# Side-chain swaps in a nanobody against YbeY

A helix-borne histidine, touched by a tyrosine, a phenylalanine and a leucine of the starting nanobody, marked the site on endoribonuclease YbeY from Gemmatimonadota. Nothing here was measured in a lab: every structure and every outcome was computed.

Target sequence: MLMGVARRVLAWERAPAGSRVEITLLSAAAMRRLNRRATGRRGLTDVIAYALPQPDGRLVGDVYICPAAAARVARNGVGMNEELMRLAVHGTLHVLGYDHPESARRTRSAMWRLQERYVQRLVRSRR

Starting nanobody: QVQLQESGGGLVQAGGSLRLSCAASRSLSNLIATNWYRQPPGMQRELVATIASDGSTKYADSVKGRFTISRDRARNTVYLQMNSLKPEDTGVYYCNALVGYRPGNFLLLYWGQGTQVTVSS

Computed backbone of the complex, before any changes:
Amino acid sequence: MLMGVARRVLAWERAPAGSRVEITLLSAAAMRRLNRRATGRRGLTDVIAYALPQPDGRLVGDVYICPAAAARVARNGVGMNEELMRLAVHGTLHVLGYDHPESARRTRSAMWRLQERYVQRLVRSRR
Amino acid sequence: QVQLQESGGGLVQAGGSLRLSCAASRSLSNLIATNWYRQPPGMQRELVATIASDGSTKYADSVKGRFTISRDRARNTVYLQMNSLKPEDTGVYYCNALVGYRPGNFLLLYWGQGTQVTVSS
Repeated sequence: MLMGVARRVLAWERAPAGSRVEITLLSAAAMRRLNRRATGRRGLTDVIAYALPQPDGRLVGDVYICPAAAARVARNGVGMNEELMRLAVHGTLHVLGYDHPESARRTRSAMWRLQERYVQRLVRSRR
Repeated sequence: QVQLQESGGGLVQAGGSLRLSCAASRSLSNLIATNWYRQPPGMQRELVATIASDGSTKYADSVKGRFTISRDRARNTVYLQMNSLKPEDTGVYYCNALVGYRPGNFLLLYWGQGTQVTVSS
């Protein structure tokens, strides 16, 4: 299911032709290894995303998600599949250049509102 | 969109100097570190230098004493001063910026497109 999330977001955002964001799920062990290699940091993180600009203007990136880390949020009444979709959408929007504040105002940002709209569209399409 | 633009590469004789710049299109909130990597011809990309948000620096053994990483926060720019260049320093030099977001421990890496450095013997 997550394979199509990035493609849908890129289409909705009208990203330049040939833009590509790949979503990859990692085990906790694989994410720890990636985190150490990519950032020098120990431990587990929920997502590592790469924004890889291309000379011709295409928007390219990778989003690595650790479902084990995301499971903590699922215990708060949000389904695991929806949370994984949210992380994939969030990561794709960052690759596309969106940003948001880190404060409580994060959920009032334009990026957050757009993210939630896309997540709801994706949830509906699964039913 | 945040873009990183490398500049300052070129052709230089062995023993010479170059200064590379990595300019961000805007200030990066929650920056953890900015790094310089290089990719020699036919080889994998390798880390050259790091400057952390607290100002601490690290260098690959092959460049210690010859290269210096520094930051100008006002210009959103990180520099790599390369002295005593050797033919082995030839390659494409890339900068990247590591940014962290909370909650959920979301890490984002921005990469530049690279600038060529060629050191002739």

Numbering runs sequentially along each chain, without an antibody scheme. Swaps and residues belong to the binder unless labelled as the target's.

At the start, the CDR3 loop from Asn105 to Leu109 paired its backbone with target Asp46, Val47, Ala49 and Ala51. Tyr101, Phe106 and Leu108 gathered around that histidine, target His94. Each mutant was made from, and compared with, the baseline, meaning the best design up to that point.

1. Predicted affinity for the target after N105G+L108D+Y110F was greatly reduced. Asn105 had bonded to target Thr45 and Asp46, Leu108 had covered target Ala49 and His94, and Tyr110 had met target Ala51. The mutant could not be placed reliably, so its contacts were unknown. Burying a charge at 108 and loosening the backbone with glycine were both plausible costs.

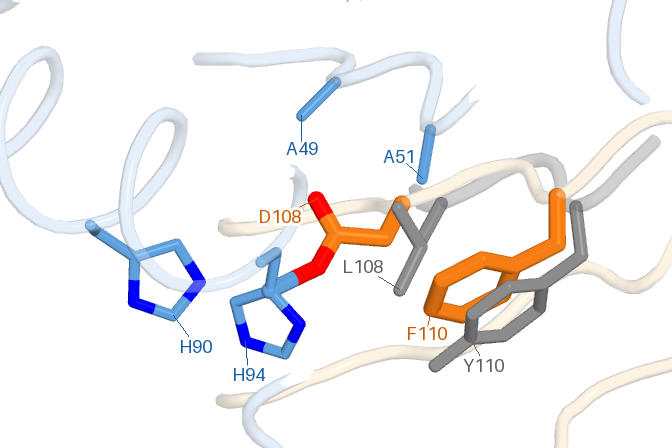
L108D and Y110F near target Ala49, Ala51 and His94, with old side chains in gray, new ones in orange and target residues in blue. Here and below, any dashes link polar atoms that lie close in one sampled model; a bond that most other predictions lack is treated as absent in the text.

2. Y101R was predicted to be neutral for binding. Tyrosine had rested against target His94 and His100 and hydrogen-bonded to target Asp99. Arginine kept the first histidine, left the second and formed a salt bridge with the aspartate. Nearby, Arg102 gained backbone hydrogen bonds but approached the like-charged target Arg106. Gains and losses may have cancelled, and the swap was not kept.

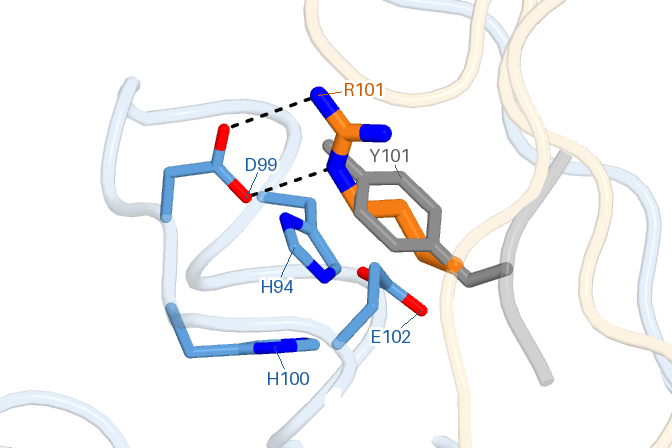
Y101R beside target His94, Asp99, His100 and Glu102.

3. The R102N+F106V mutant was expected to bind the target worse. Phe106 had reached target Val47, Ala49, His90, Gly91 and His94, whereas the shorter valine met only target Val47 and His90. Asn102 also lost the backbone hydrogen bond that arginine had made to target Glu102. Either loss could have contributed, and new hydrogen bonds from Arg26 and Gln113 evidently did not compensate.

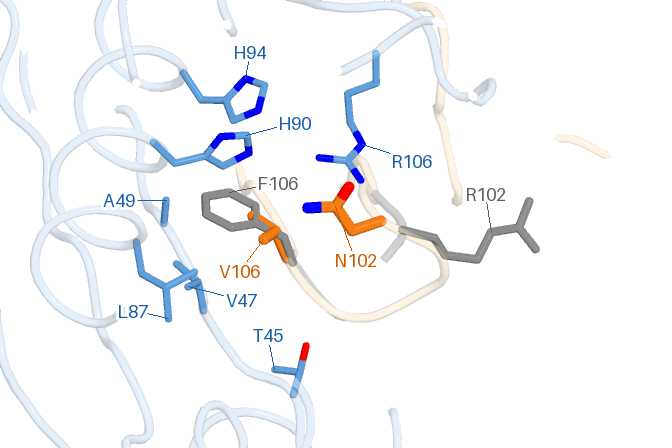
F106V and R102N with target Val47, Ala49, His90, His94 and Arg106.

4. The modelled interface after G104H+F106Q was plausibly less stable. His104, like the glycine before it, only grazed the target. Gln106 stayed against target Val47 and His90 and hydrogen-bonded to the latter, but gave up the ring's other contacts. A polar amide may have been a poor trade for nonpolar surface, although the swaps were not tested separately.

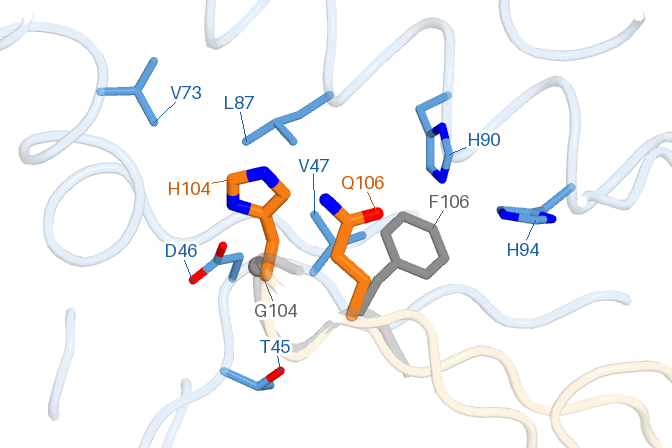
F106Q and G104H near target Asp46, Val47, Val73 and His90.

5. Computed affinity after R102K+F106W was reduced. Lys102 preserved the backbone hydrogen bond to target Glu102, and Trp106 kept all of phenylalanine's partners while adding target Leu87. The contacts did not explain the decline, a reminder that touching more residues need not mean fitting better.

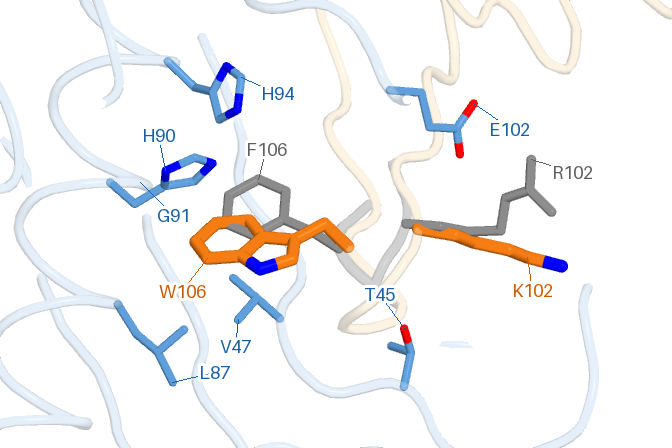
F106W and R102K with target Val47, Leu87, His90, His94 and Glu102.

6. Y101D+L107A+L109W was predicted to be strongly unfavorable for binding. No dependable arrangement of the complex emerged. Aspartate put a negative charge where Tyr101 had bonded to target Asp99, alanine trimmed the leucine lying on target Thr45 and Ile48, and tryptophan added bulk where Leu109 had met target Tyr50. Any of these could have done the damage.

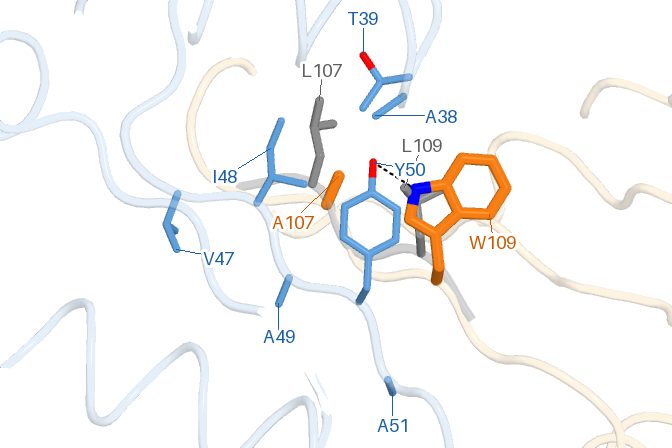
L109W and L107A beside target Ala38, Thr39, Ile48 and Tyr50.

7. The F106Y+L107V mutant was expected to bind far worse. Tyr106 gained a hydrogen bond to the backbone of target Gly91 but left target Ala49. Val107 maintained the backbone pairing and exchanged target Thr45 for target Thr39. These modest shifts did not account for so large a drop, though burying a hydroxyl can cost more than its new bond repays.

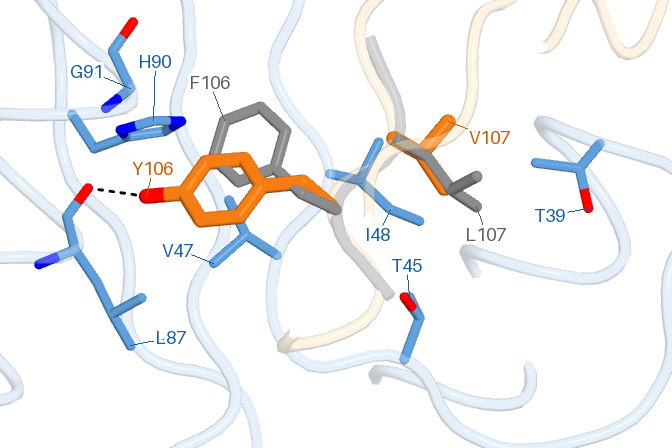
F106Y and L107V with target Thr39, Val47, Ile48, His90 and Gly91.

8. The modelled interface after R102G+F106Y+L108S was plausibly much less stable. The mutant's position on the target was too uncertain to read new contacts. Serine removed nonpolar bulk that had covered target Ala49 and His94, glycine may have loosened the loop near target Glu102, and tyrosine again added a hydroxyl at 106. Their separate effects remained unknown.

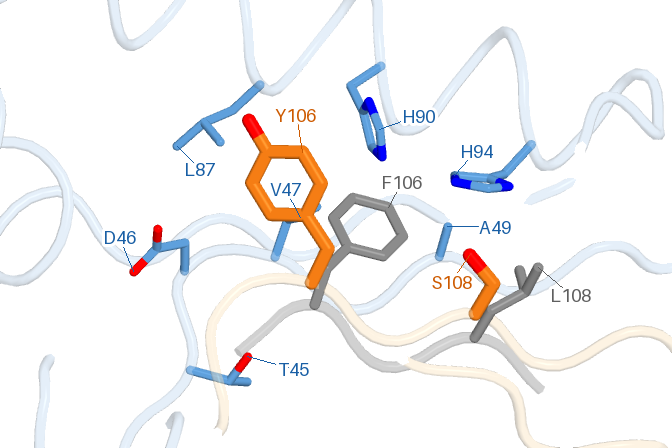
F106Y and L108S near target Val47, Ala49, His90 and His94.

9. Predicted affinity after I32E+Y101H+G104N was essentially unchanged. In CDR1, Glu32 formed a salt bridge with target Arg41, which isoleucine had only brushed. His101 stayed against target His94 and His100 but lost the hydrogen bond to target Asp99, while Asn104 hardly engaged. The new bridge may have offset the lost bond, and the starting design remained the baseline.

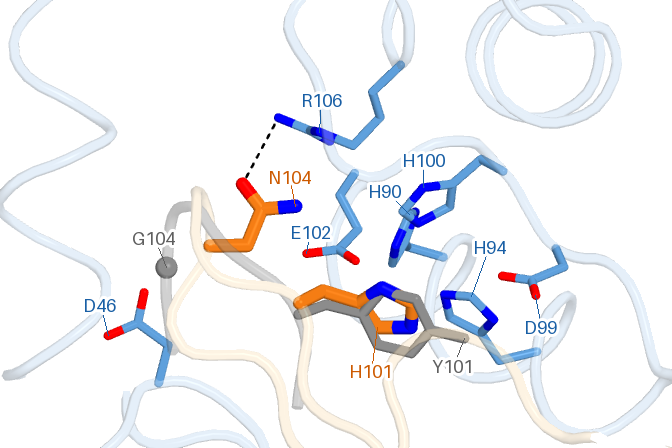
Y101H and G104N with target Asp46, His94, Asp99 and His100.

10. G104Y+F106L was predicted to be favorable for binding. Where glycine had made almost no contact, Tyr104 lay against target Val73, Arg86, Leu87, His90 and Trp112. Leu106 covered less than phenylalanine had, retaining target Val47 and His94, and Ser29 gained a hydrogen bond to target Asp99. The smaller leucine may have made room for the new ring, but neither swap was tested alone. Both entered the baseline.

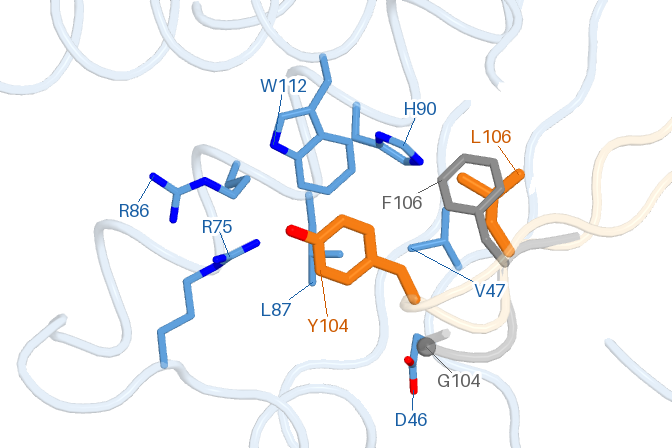
F106L and G104Y among target Val47, Arg86, Leu87, His90 and Trp112.

11. The L98I mutant was expected to bind the target better. Both side chains rested on target Thr39, so the visible gains lay elsewhere: Tyr37 hydrogen-bonded to the backbone of target Arg37 and Thr39, and Asn96 to that of target Ala38. Isoleucine branches closer to the main chain, which perhaps let this face settle against the target helix. The swap was carried forward.

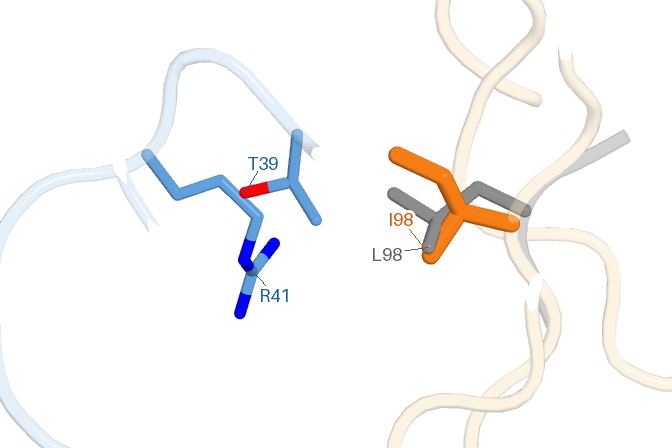
L98I beside target Thr39 and Arg41.

12. The modelled interface after L107I was plausibly less stable. Ile107 preserved the backbone pairing and the contact with target Thr45, but traded target Ile48 for target Thr39. Tyr37 lost its hydrogen bonds to the target helix. Here, moving the branch point may have disturbed the neighboring fit, so the baseline kept leucine.

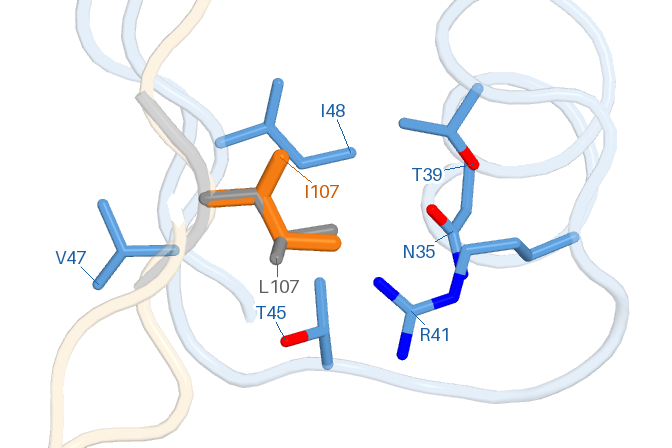
L107I with target Thr39, Thr45, Val47 and Ile48.

13. Computed affinity after L108F was about the same. Phenylalanine retained leucine's partners, target Ala49 and His94, and added target Tyr50 and Val95. However, Leu109 lost its backbone bond to target Ala51, Tyr110 left that same residue, and Trp111 left target Leu52. The larger ring apparently gained at its neighbors' expense and was not adopted.

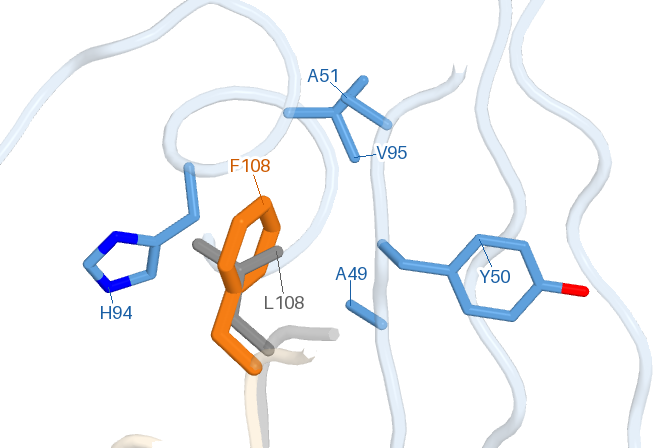
L108F near target Ala49, Tyr50, Ala51, His94 and Val95.

14. I98L+L107F+L108F was predicted to be strongly unfavorable for binding. Leu98 still met target Thr39, Phe107 added target Thr39 and Arg41 to leucine's contacts, and Phe108 reached only target Ala49 and His94. Tyr37 again lost its bonds to the target helix. Undoing the helpful swap at 98 probably contributed, and adjacent rings may have crowded the paired strands.

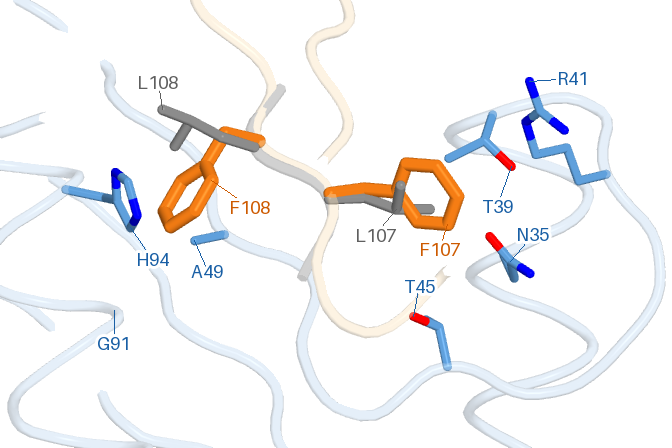
L107F and L108F with target Thr39, Arg41, Thr45, Ala49 and His94.

15. The I32L+P103F+L107I mutant was expected to bind better. Phe103 kept proline's contact with target Arg106 and reached target Trp112, while Leu32 still only skimmed target Arg41. Ile107 retained just its backbone pairing, and the Tyr37 bonds disappeared, but Arg26 and Asn105 gained hydrogen bonds to the target backbone. Since L107I alone had hurt, the new aromatic contact was an appealing but unproven explanation. All three swaps joined the baseline.

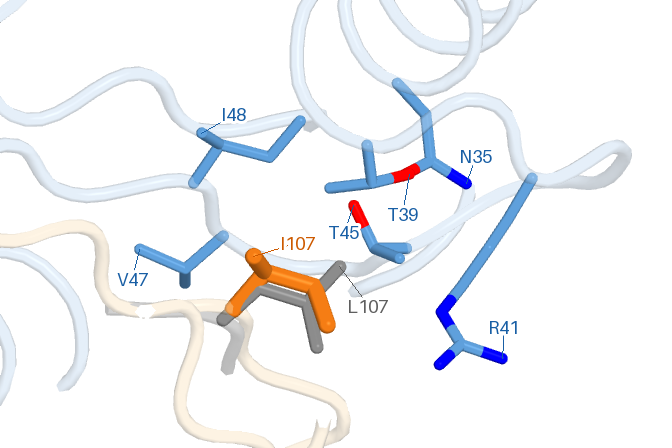
L107I beside target Asn35, Thr39, Thr45 and Ile48.

16. The modelled interface after F103W+L109D was plausibly far less stable. The mutant found no trustworthy placement. Leu109 had nestled against target Ala38 and Tyr50 while its backbone paired with target Ala49 and Ala51, a setting likely to penalize a charged side chain. The larger ring at 103 might also have fitted poorly beside target Arg106 and Trp112.

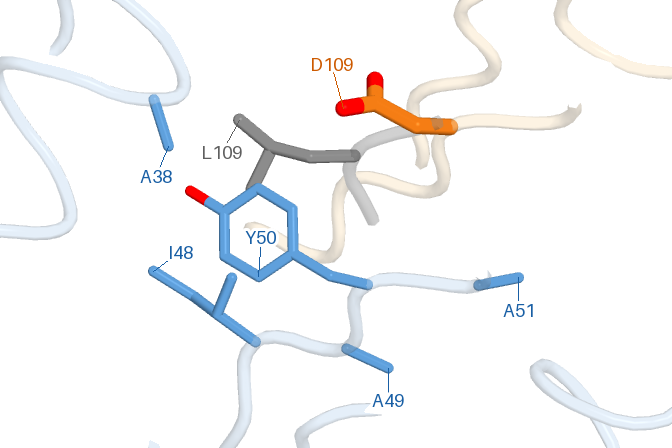
L109D near target Ala38, Ala49, Tyr50 and Ala51.

17. Predicted affinity after Y104R+I107L was reduced. In this baseline, Tyr104 also hydrogen-bonded to target Glu83. Arginine turned that link into a salt bridge and kept target Leu87, but lost target Val73, Arg86, His90 and Trp112. Leu107 regained target Ile48. Because leucine had earlier outperformed isoleucine there, losing the tyrosine ring was the likelier cause.

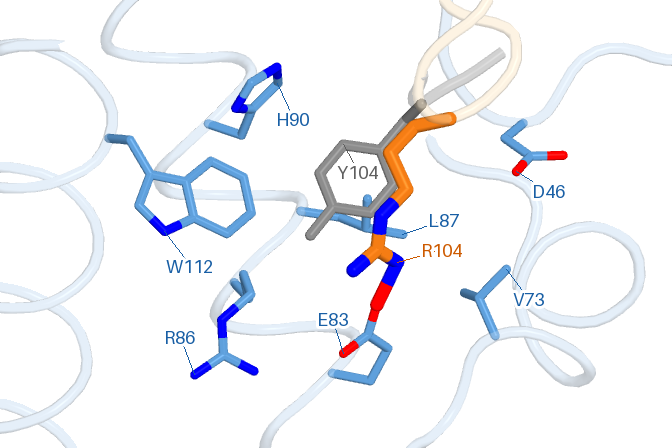
Y104R among target Val73, Glu83, Arg86, Leu87, His90 and Trp112.

18. I98T+Y101F+L108A was predicted to be strongly unfavorable for binding. Thr98 scarcely reached target Thr39. Phe101 lacked the hydroxyl that had bonded to target Asp99 and also left target His100. Ala108 lost target His94 and only brushed target Ala49. Thinning several contacts together apparently outweighed gains elsewhere, including a salt bridge from Arg26 to target Asp99.

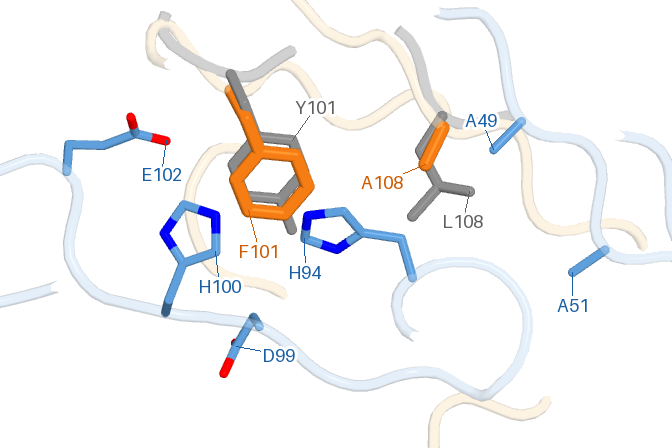
Y101F and L108A with target Ala49, His94, Asp99 and His100.

The best design was mutant 15, which carried I32L+L98I+P103F+G104Y+F106L+L107I relative to the start. It was predicted to bind far better than the starting nanobody, with a confidently modelled interface.

Final sequence: QVQLQESGGGLVQAGGSLRLSCAASRSLSNLLATNWYRQPPGMQRELVATIASDGSTKYADSVKGRFTISRDRARNTVYLQMNSLKPEDTGVYYCNAIVGYRFYNLILLYWGQGTQVTVSS

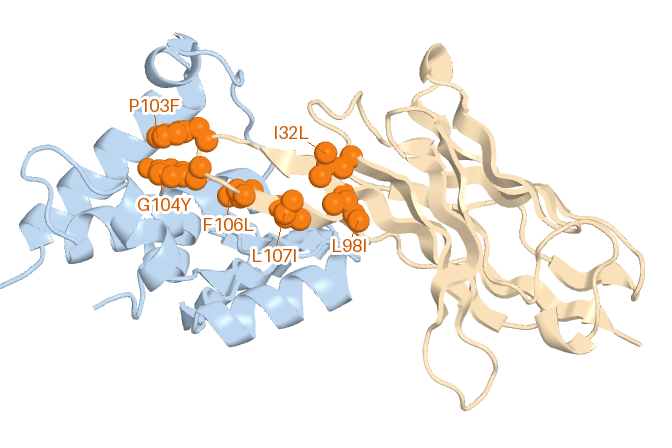
The whole final complex, with the target in pale blue, the binder in pale orange and side chains that differ from the start as orange spheres.

Against this target, the predictions favored a CDR3 whose backbone at 105, 107 and 109 paired with the target stretch from Asp46 to Ala51. Nonpolar side chains lined that pairing: Leu106 and Leu108 against target His94, and Leu109 against target Ala38 and Tyr50. Isoleucine was preferred to leucine at 98, beside target Thr39, the only gain traced to a single swap. Aromatic rings at 103 and 104, each introduced alongside other swaps, extended the interface to target Trp112, with Tyr104 also covering target Leu87 and His90. Position 101 accepted tyrosine, arginine or, in combination, histidine, all able to lie against target His94.

The predictions disfavored mutants carrying aspartate at 101, 108 or 109, a small side chain at 108, or arginine at 104, as well as those with valine, glutamine, tyrosine or tryptophan at 106. All of these came from combined swaps, so they were warnings rather than isolated effects. At 107, leucine beat isoleucine in the only direct comparison, even though the best design carried isoleucine. Overall, the predictions favored keeping the strand pairing and its medium-sized nonpolar side chains while adding aromatic contact just before it.